# Designing a minibinder against a RusA family endodeoxyribonuclease

The target surface under review spans a helix bearing both charged and hydrophobic side chains, a strand near the N-terminus and a short hairpin. It belongs to a RusA family crossover junction endodeoxyribonuclease from Peptostreptococcaceae.

Target sequence: MRKVKFKIATPVVAKQRPRLGKNGHIYTPTETKVFEQICKLSYKDYYFDKEYIAVKIKFLFEVPKSYSNKKREEALKGNIRPTKADIDNYIKSVLDGLNGVAWSDDRYITAIMAEKVFAEKSEVIVEIENIA

Starting binder, 67 residues: GLEMLRRAINSRGDTVRLARAKNDDPGNPDGDRWLVVVISPDGEDVRVAAQSPSYDEALRVYRRAAQ

The two are predicted to dock like this:
């Protein structure tokens, strides 16, 4: 059994659908590409090659400075949650960023758990574990 | 991926890098991005100190981080 835990010390960028650019070309927004590169730079551990794995992802979002002290307390307790984007789009961006770097192919991910929460700082916490 | 442009070791022993995320998609109007990446002396902590469409803004952050 092998378990890896690491963080991506930057705010998550949701995976966006390809956009129609100038001259009719389809493109992926640069913001998304940069986030995926940061994921690759953040991983420096065991390579899960053709292993069945479970992935856990915690998306931490800094509590907005506009929140009152009471609302900030409720957010940090988990009673108020981030709702800006659908969580599946955040999951997709992390999986695309780590594919071929943390694991050989995302087809081997057989279990996934993710949550969005407020925190002191925006970052992403990732755990990877092989399944015995 | 990233084109590494500059590298320094700051007074805390961090490796500070200035890098370019080149926009090689001809249909993408966003342009290039410049990143400042700070890596702890043991290599365990990798953080992004800047991500900017402006080279000059990224270079200023790089110089501050490299001190």
């Amino acid at each position: 059994m092998r378990k890896v835990k690491f963080k991506i010390a930057t705010p998550v960028v949701a995976k966006q659908r390809p956009r129609l650019g100038k001259n009719g070309h389809i493109y992926t927004p640069t913001e998304t590409k940069v986030f995926e590169q940061i994921c690759k730079l953040s991983y420096k551990d065991y390579y899960f090659d053709k292993e069945y794995i479970a992935v856990k992802i915690k998306f931490l979002f800094e509590v907005p400075k506009s929140y009152s002290n009471k609302k900030r307390e409720e957010a940090l307790k988990g009673n108020i949650r981030p709702t800006k984007a659908d969580i599946d789009n955040y999951i997709k961006s992390v999986l695309d960023g780590l594919n071929g770097v943390a694991w050989s192919d995302d087809r081997y991910i057989t279990a996934i758990m993710a949550e969005k929460v407020f925190a002191e700082k925006s970052e992403v916490i990732v755990e990877i574990e092989n399944i015995a | 991926g990233l084109e590494m442009l500059r590298r320094a070791i700051n007074s805390r022993g961090d490796t500070v890098r200035l890098a370019r995320a080149k926009n090689d998609d001809p249909g993408n109007p966003d342009g290039d991005r410049w990143l400042v990446v700070v890596i702890s002396p043991d290599g365990e902590d990798v953080r992004v100190a800047a991500q900017s469409p402006s080279y000059d803004e990224a270079l200023r952050v790089y110089r501050r981080a490299a001190q």

All structures and outcomes here are computed rather than measured, with each effect drawn from a comparison of predicted interfaces. Each candidate is built on and compared with the template, the best design so far. Residues belong to the binder unless marked as the target's.

## Glutamine in place of Leu2, tyrosine in place of Asp30, glutamate in place of Gly31, lysine in place of Arg33

This candidate is predicted to destabilize the complex. The replacements make the first strand more polar, add bulk to a loop and shorten a basic side chain on the third strand. Neither this candidate nor the starting design has a reliable placement on the target, so contacts cannot explain the difference. The template stays.

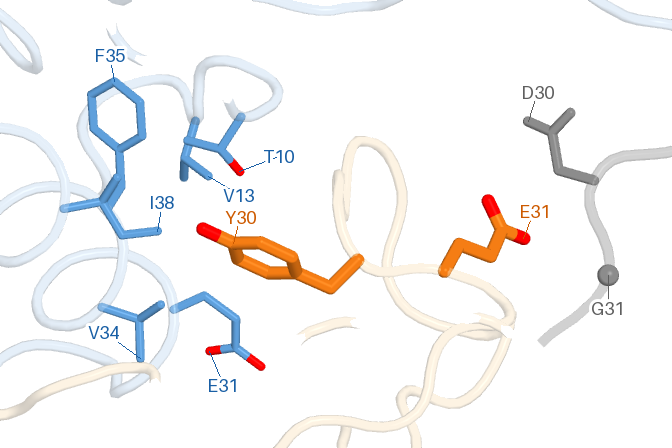
Tyrosine in place of Asp30 and glutamate in place of Gly31, near target Glu31, Val34 and Phe35, with old side chains gray, new ones orange and target residues blue. Throughout, dashed lines are the polar contacts of just the one model drawn; the text goes by what most predictions agree on, which may be fewer bonds.

## Proline in place of Asn28, glutamine in place of Arg33, lysine in place of Arg47

Together these are predicted to destabilize the complex. Proline restricts a loop, glutamine removes a charge from the third strand, and lysine keeps one on the fourth. The binding position remains uncertain, leaving the cause open, and none is kept.

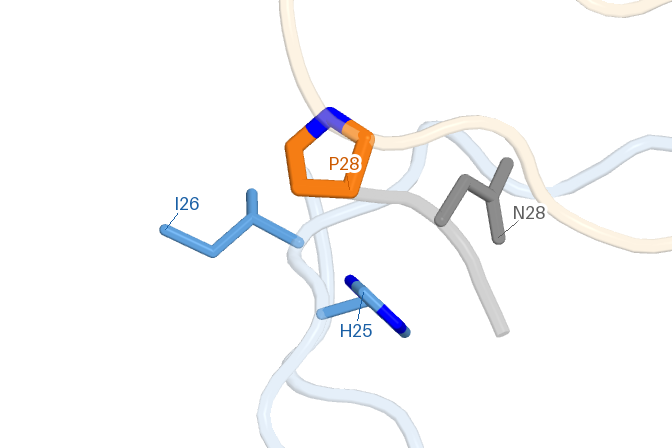
Proline in place of Asn28, near target His25 and Ile26.

## Histidine in place of Ala21

This single replacement is predicted to stabilize the complex. With alanine at this second-strand position, the binder has no dependable docking arrangement. With histidine it does, and the ring rests against Lys33 and Val34 on the target helix. The larger side chain probably reaches surface that a methyl group cannot, while staying polar enough to sit beside a lysine. This candidate becomes the template.

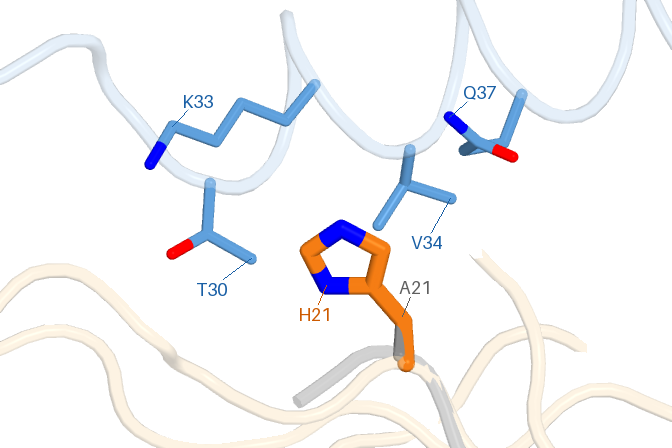
Histidine in place of Ala21, with target Thr30, Lys33, Val34 and Gln37.

## Glutamate in place of Asp45

The predicted stability of the complex is essentially unchanged. In this loop, aspartate only grazes target Lys7, whereas the longer glutamate forms a salt bridge with it. Elsewhere, Asp25 loses its hydrogen bond to target His25. The gain and loss may cancel, or an exposed salt bridge may simply be worth little. The template keeps Asp45.

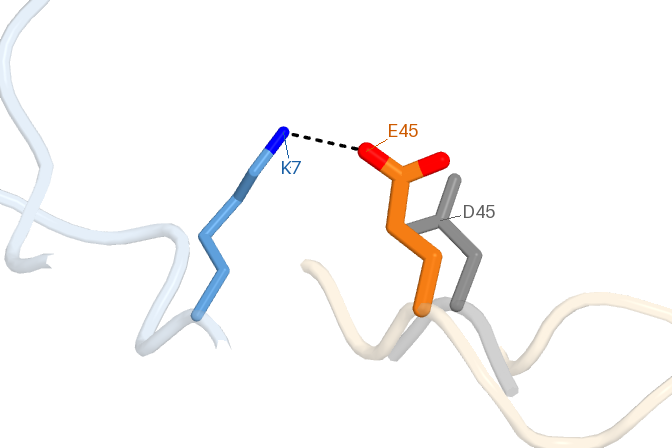
Glutamate in place of Asp45, beside target Lys7.

## Asparagine in place of Asp24, histidine in place of Asp25, leucine in place of Arg47, asparagine in place of Gln51

A large destabilization is predicted, and the binder no longer docks convincingly. In the template, both loop aspartates lie near target Lys33. Asp25 forms a salt bridge with it and also contacts target His25 and Tyr27. On the fourth strand, Gln51 meets target Val34 and Arg47 skims target Ala9. Removing acids beside a lysine is a plausible cause, though no replacement is isolated. The template is retained.

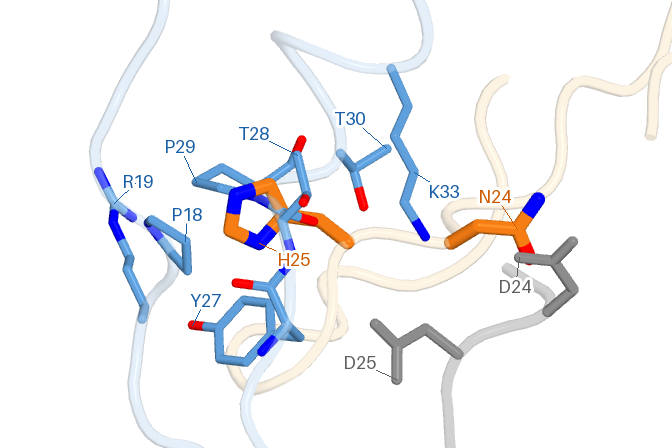
Asparagine in place of Asp24 and histidine in place of Asp25, near target Arg19, Tyr27 and Lys33.

## Phenylalanine in place of Leu2, valine in place of Arg7, lysine in place of Arg17, phenylalanine in place of Trp34

This set is predicted to stabilize the complex greatly. On the first strand, Phe2 keeps leucine's contacts with target Gln37 and Leu41 and adds target Lys40. On the second, Arg17 has no lasting contact, but Lys17 lies against target Leu41 and hydrogen-bonds to its backbone. Positions 7 and 34 make no consistent contact before or after.

Ala19 also reaches target Leu41, while Thr15 and His21 gain hydrogen bonds to target Lys44 and Gln37, respectively. Asp25 loses its bond to target His25, and Asp30 its bond to the backbone of target Thr30. Closer coverage of the helix may explain the gain, but the credit belongs to the group. All four enter the template.

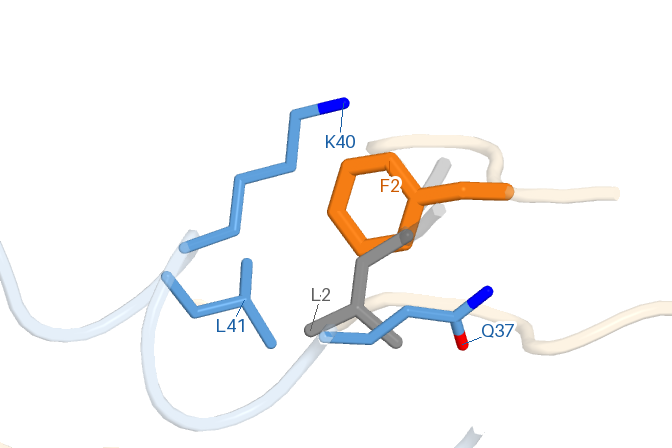
Phenylalanine in place of Leu2, with target Gln37, Lys40 and Leu41.

## Glutamine in place of Lys17, alanine in place of Asn28, arginine in place of Leu35, proline in place of Asp42

Here the complex is predicted to be strongly destabilized, with no trustworthy placement. The template's Leu35, on the third strand, sits against target Val34 and Leu41, a hydrophobic setting likely to suit arginine poorly. The candidate also gives up the Lys17 contacts and the Asn28 side chain, which meets target Tyr27 and Thr30. Asp42, in a loop, only brushes target Asp45. Any of the replacements could contribute, and all are dropped.

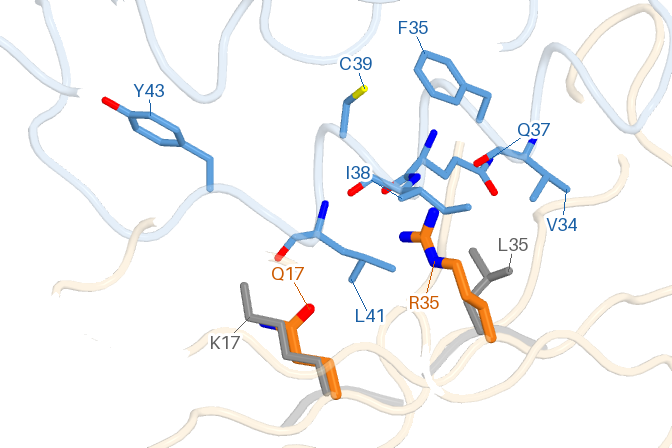
Arginine in place of Leu35 and glutamine in place of Lys17, near target Val34, Ile38 and Leu41.

## Tyrosine in place of Phe2

The added hydroxyl is predicted to destabilize the complex markedly. Tyrosine still touches target Gln37 and Leu41 but loses phenylalanine's contact with target Lys40. The polar tip may shift the ring or be costly to shield from water, although one lost contact hardly explains so large an effect. Phe2 stays.

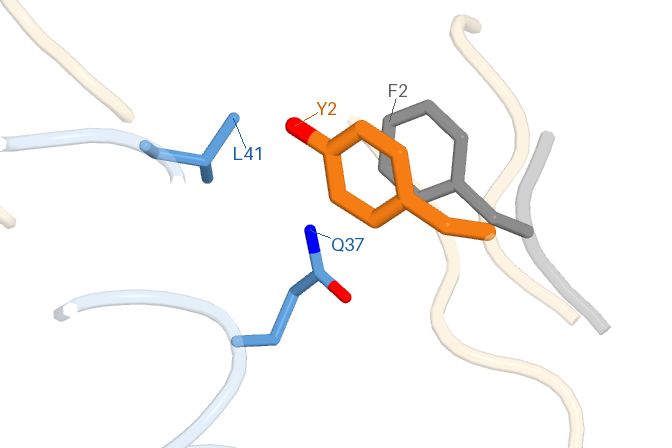
Tyrosine in place of Phe2, with target Gln37 and Leu41.

## Aspartate in place of Glu44

Shortening this loop side chain is predicted to destabilize the complex severely. Glu44 makes a backbone-to-backbone hydrogen bond with target Lys7, while Asp44 holds no stable contact. Phe2 also loses target Lys40, and Pro41 its backbone hydrogen bond to target Lys44. Since the charge is unchanged, aspartate probably favors a loop shape that aligns less well with the target strand. Glu44 remains.

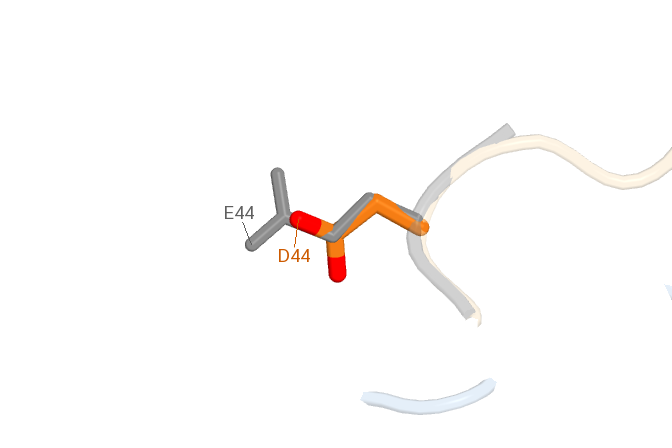
Aspartate in place of Glu44, with no target residue close enough to be drawn.

## Glycine in place of Lys17, asparagine in place of Asp25, tyrosine in place of Asp30, leucine in place of Pro41

The prediction is a much less stable complex with an unresolved binding position. Glycine strips away the side chain that meets target Leu41 and may loosen the second strand. The other replacements disturb loop residues: Asp25 touches target Tyr27, Asp30 hydrogen-bonds to target Thr30, and Pro41 makes the backbone bond to target Lys44. Their effects cannot be separated, and the template stands.

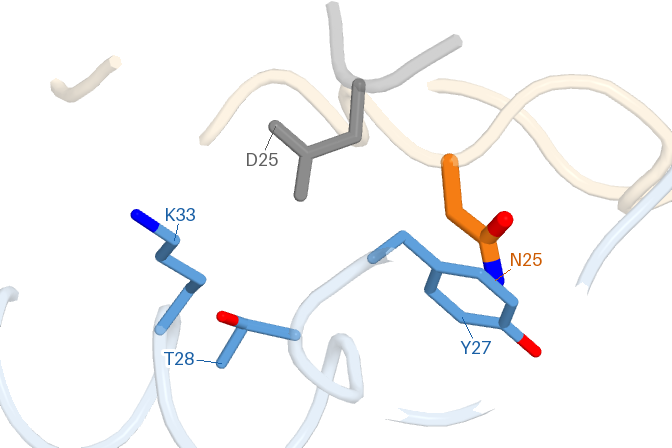
Asparagine in place of Asp25, near target Tyr27, Thr28 and Lys33.

## Methionine in place of Leu35

Methionine is predicted to destabilize the complex sharply. Leucine nestles against target Val34 and Leu41, but with methionine the binder has no reliable placement. Both are hydrophobic, which suggests that leucine's compact, branched shape matters here. Leu35 is kept.

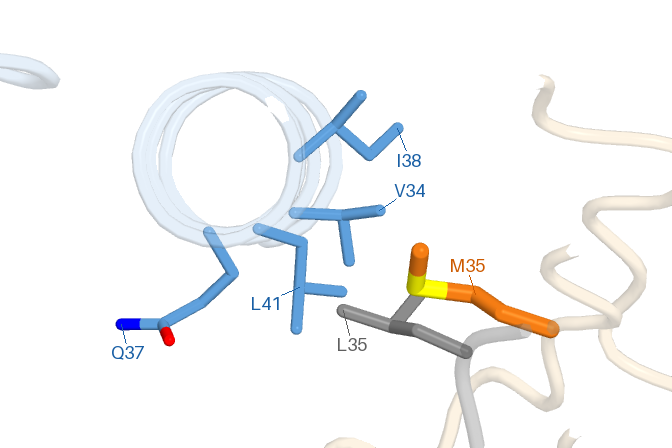
Methionine in place of Leu35, with target Val34, Gln37, Ile38 and Leu41.

## Leucine in place of Gly1, tyrosine in place of Lys17, glutamate in place of Asp30, leucine in place of Ile39

These replacements are predicted to destabilize the complex heavily, leaving the docking uncertain. In the template, Gly1 grazes target Gln37, and third-strand Ile39 lies against target Ser42 and Lys44. Tyrosine removes the flexible amine beside target Leu41, glutamate lengthens the partner of target Thr30, and leucine moves the branch point at position 39. Several fits may suffer at once, and none of the replacements is adopted.

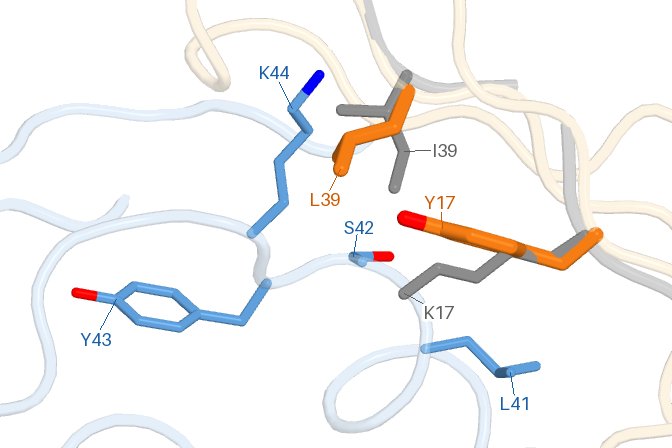
Tyrosine in place of Lys17 and leucine in place of Ile39, near target Leu41, Ser42 and Lys44.

## Phenylalanine in place of His21, aspartate in place of Asn28, serine in place of Asp42, aspartate in place of Glu44

A steep loss of stability is predicted. Phe21 covers target Lys33, Val34 and Gln37 as histidine does, but cannot hydrogen-bond to the glutamine. Asp28 keeps asparagine's contacts and adds a salt bridge to target Lys33, while Ser42 loses a marginal contact. Asp44 again lacks the backbone bond to target Lys7, and Phe2, Lys17 and Pro41 each lose a contact. Because Asp44 is strongly unfavorable alone, it could account for the result, so the others are hard to judge. The template is unchanged.

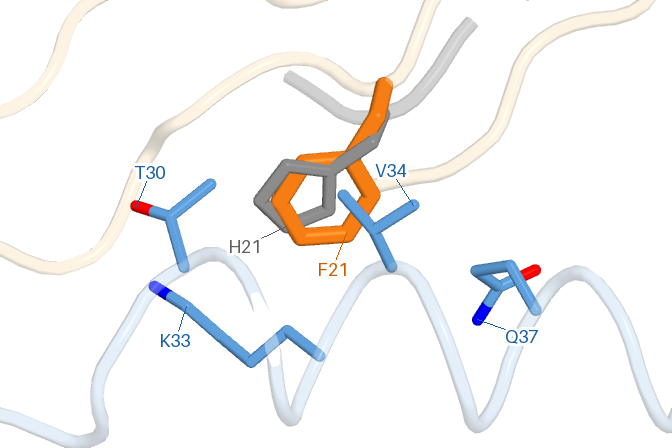
Phenylalanine in place of His21, with target Thr30, Lys33, Val34 and Gln37.

## Histidine in place of Asp25, leucine in place of Arg33, glutamate in place of Pro41

This candidate is predicted to destabilize the complex substantially and has no well-defined placement. In the template, Asp25 touches target Tyr27, Arg33 lies across target Thr30 and Val34, and Pro41 bonds to target Lys44. Leucine's shorter reach or a loop loosened by losing proline could be responsible, as could the histidine. None is carried forward.

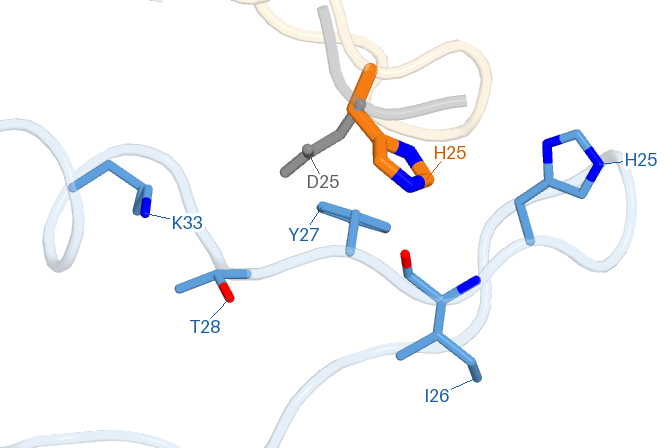
Histidine in place of Asp25, near target His25, Tyr27 and Lys33.

## Leucine in place of Phe2, alanine in place of Gly43, glutamate in place of Asp45

The complex is predicted to be greatly stabilized. Leu2 keeps phenylalanine's contacts with target Gln37, Lys40 and Leu41, so an aromatic ring appears unnecessary. In the loop, Gly43 only skims target Phe6 and Lys44, whereas Ala43 rests on that lysine, as Thr15 now does. Glu45 lies along target Lys7, replacing the salt bridge that Asp45 makes in this template. Lys17 loses its packing on target Leu41, and Pro41 its backbone bond.

Alanine may steady the loop while adding nonpolar contact. Glu45 was neutral alone in an earlier template, but no replacement is isolated in this one. All three join the template.

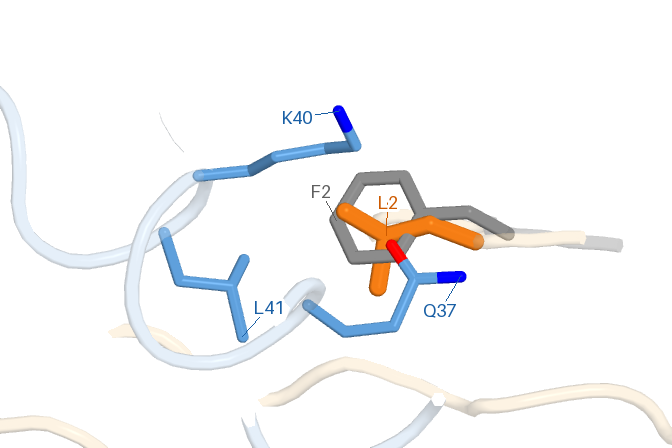
Leucine in place of Phe2, with target Gln37, Lys40 and Leu41.

## Alanine in place of Thr15, asparagine in place of Asp25, alanine in place of Pro29, phenylalanine in place of Val48

A pronounced destabilization is predicted, with no dependable docking. In the template, second-strand Thr15 meets target Lys44, loop residues Asp25 and Pro29 meet target Tyr27, and fourth-strand Val48 fits against target Thr10 and Ile38. The alanines may remove useful surface and phenylalanine may crowd the valine's site, but the cause is unresolved. The template stays.

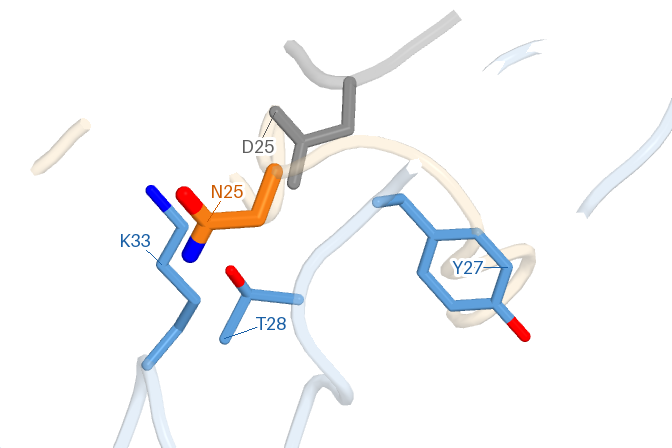
Asparagine in place of Asp25, near target Tyr27, Thr28 and Lys33.

## What this target wants from a binder

The best design overall has a confidently modelled interface and is predicted to form a far more stable complex than the start. It carries Val7, Lys17, His21, Phe34, Ala43 and Glu45, with position 2 back at leucine.

Its sequence: GLEMLRVAINSRGDTVKLARHKNDDPGNPDGDRFLVVVISPDAEEVRVAAQSPSYDEALRVYRRAAQ

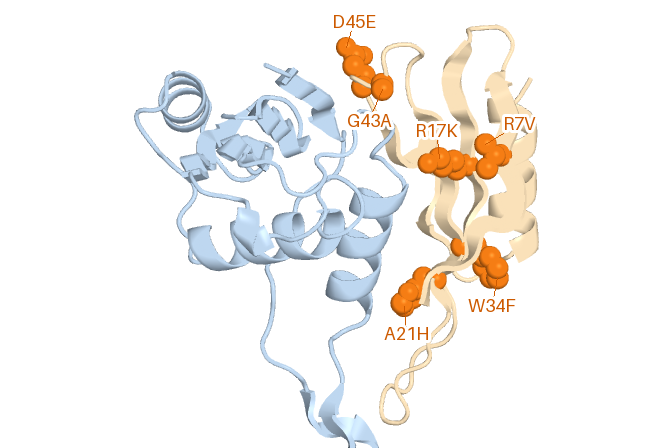
The whole complex, with the target pale blue, the binder pale orange and side chains that differ from the start as orange spheres.

The predictions favor nonpolar coverage of the target helix. Leu2, Met4, Ala19, Leu35 and Val37 gather around target Leu41, with Lys17 bonding to its backbone, and Val48 covers target Ile38. Histidine is preferred to alanine at position 21, against target Lys33, Val34 and Gln37.

On one flank, the modelled backbone of Glu44 and Val46 pairs with the target strand at Lys7 and Ala9, while Thr15, Ile39 and Ala43 pack against target Lys44. On the other, Asp25, Asn28 and Pro29 meet target Tyr27, and the small polar side chains of Asn28 and Asp30 hydrogen-bond to target Thr30. Support for these side chains comes from modelled contacts and grouped replacements, so it is less direct.

The clearest things to avoid are tyrosine at position 2, methionine at 35 and aspartate at 44, each predicted to be strongly destabilizing alone. Candidates that add a salt bridge do not improve here, and the predictions appear to favor close fit and backbone pairing over extra charge pairs.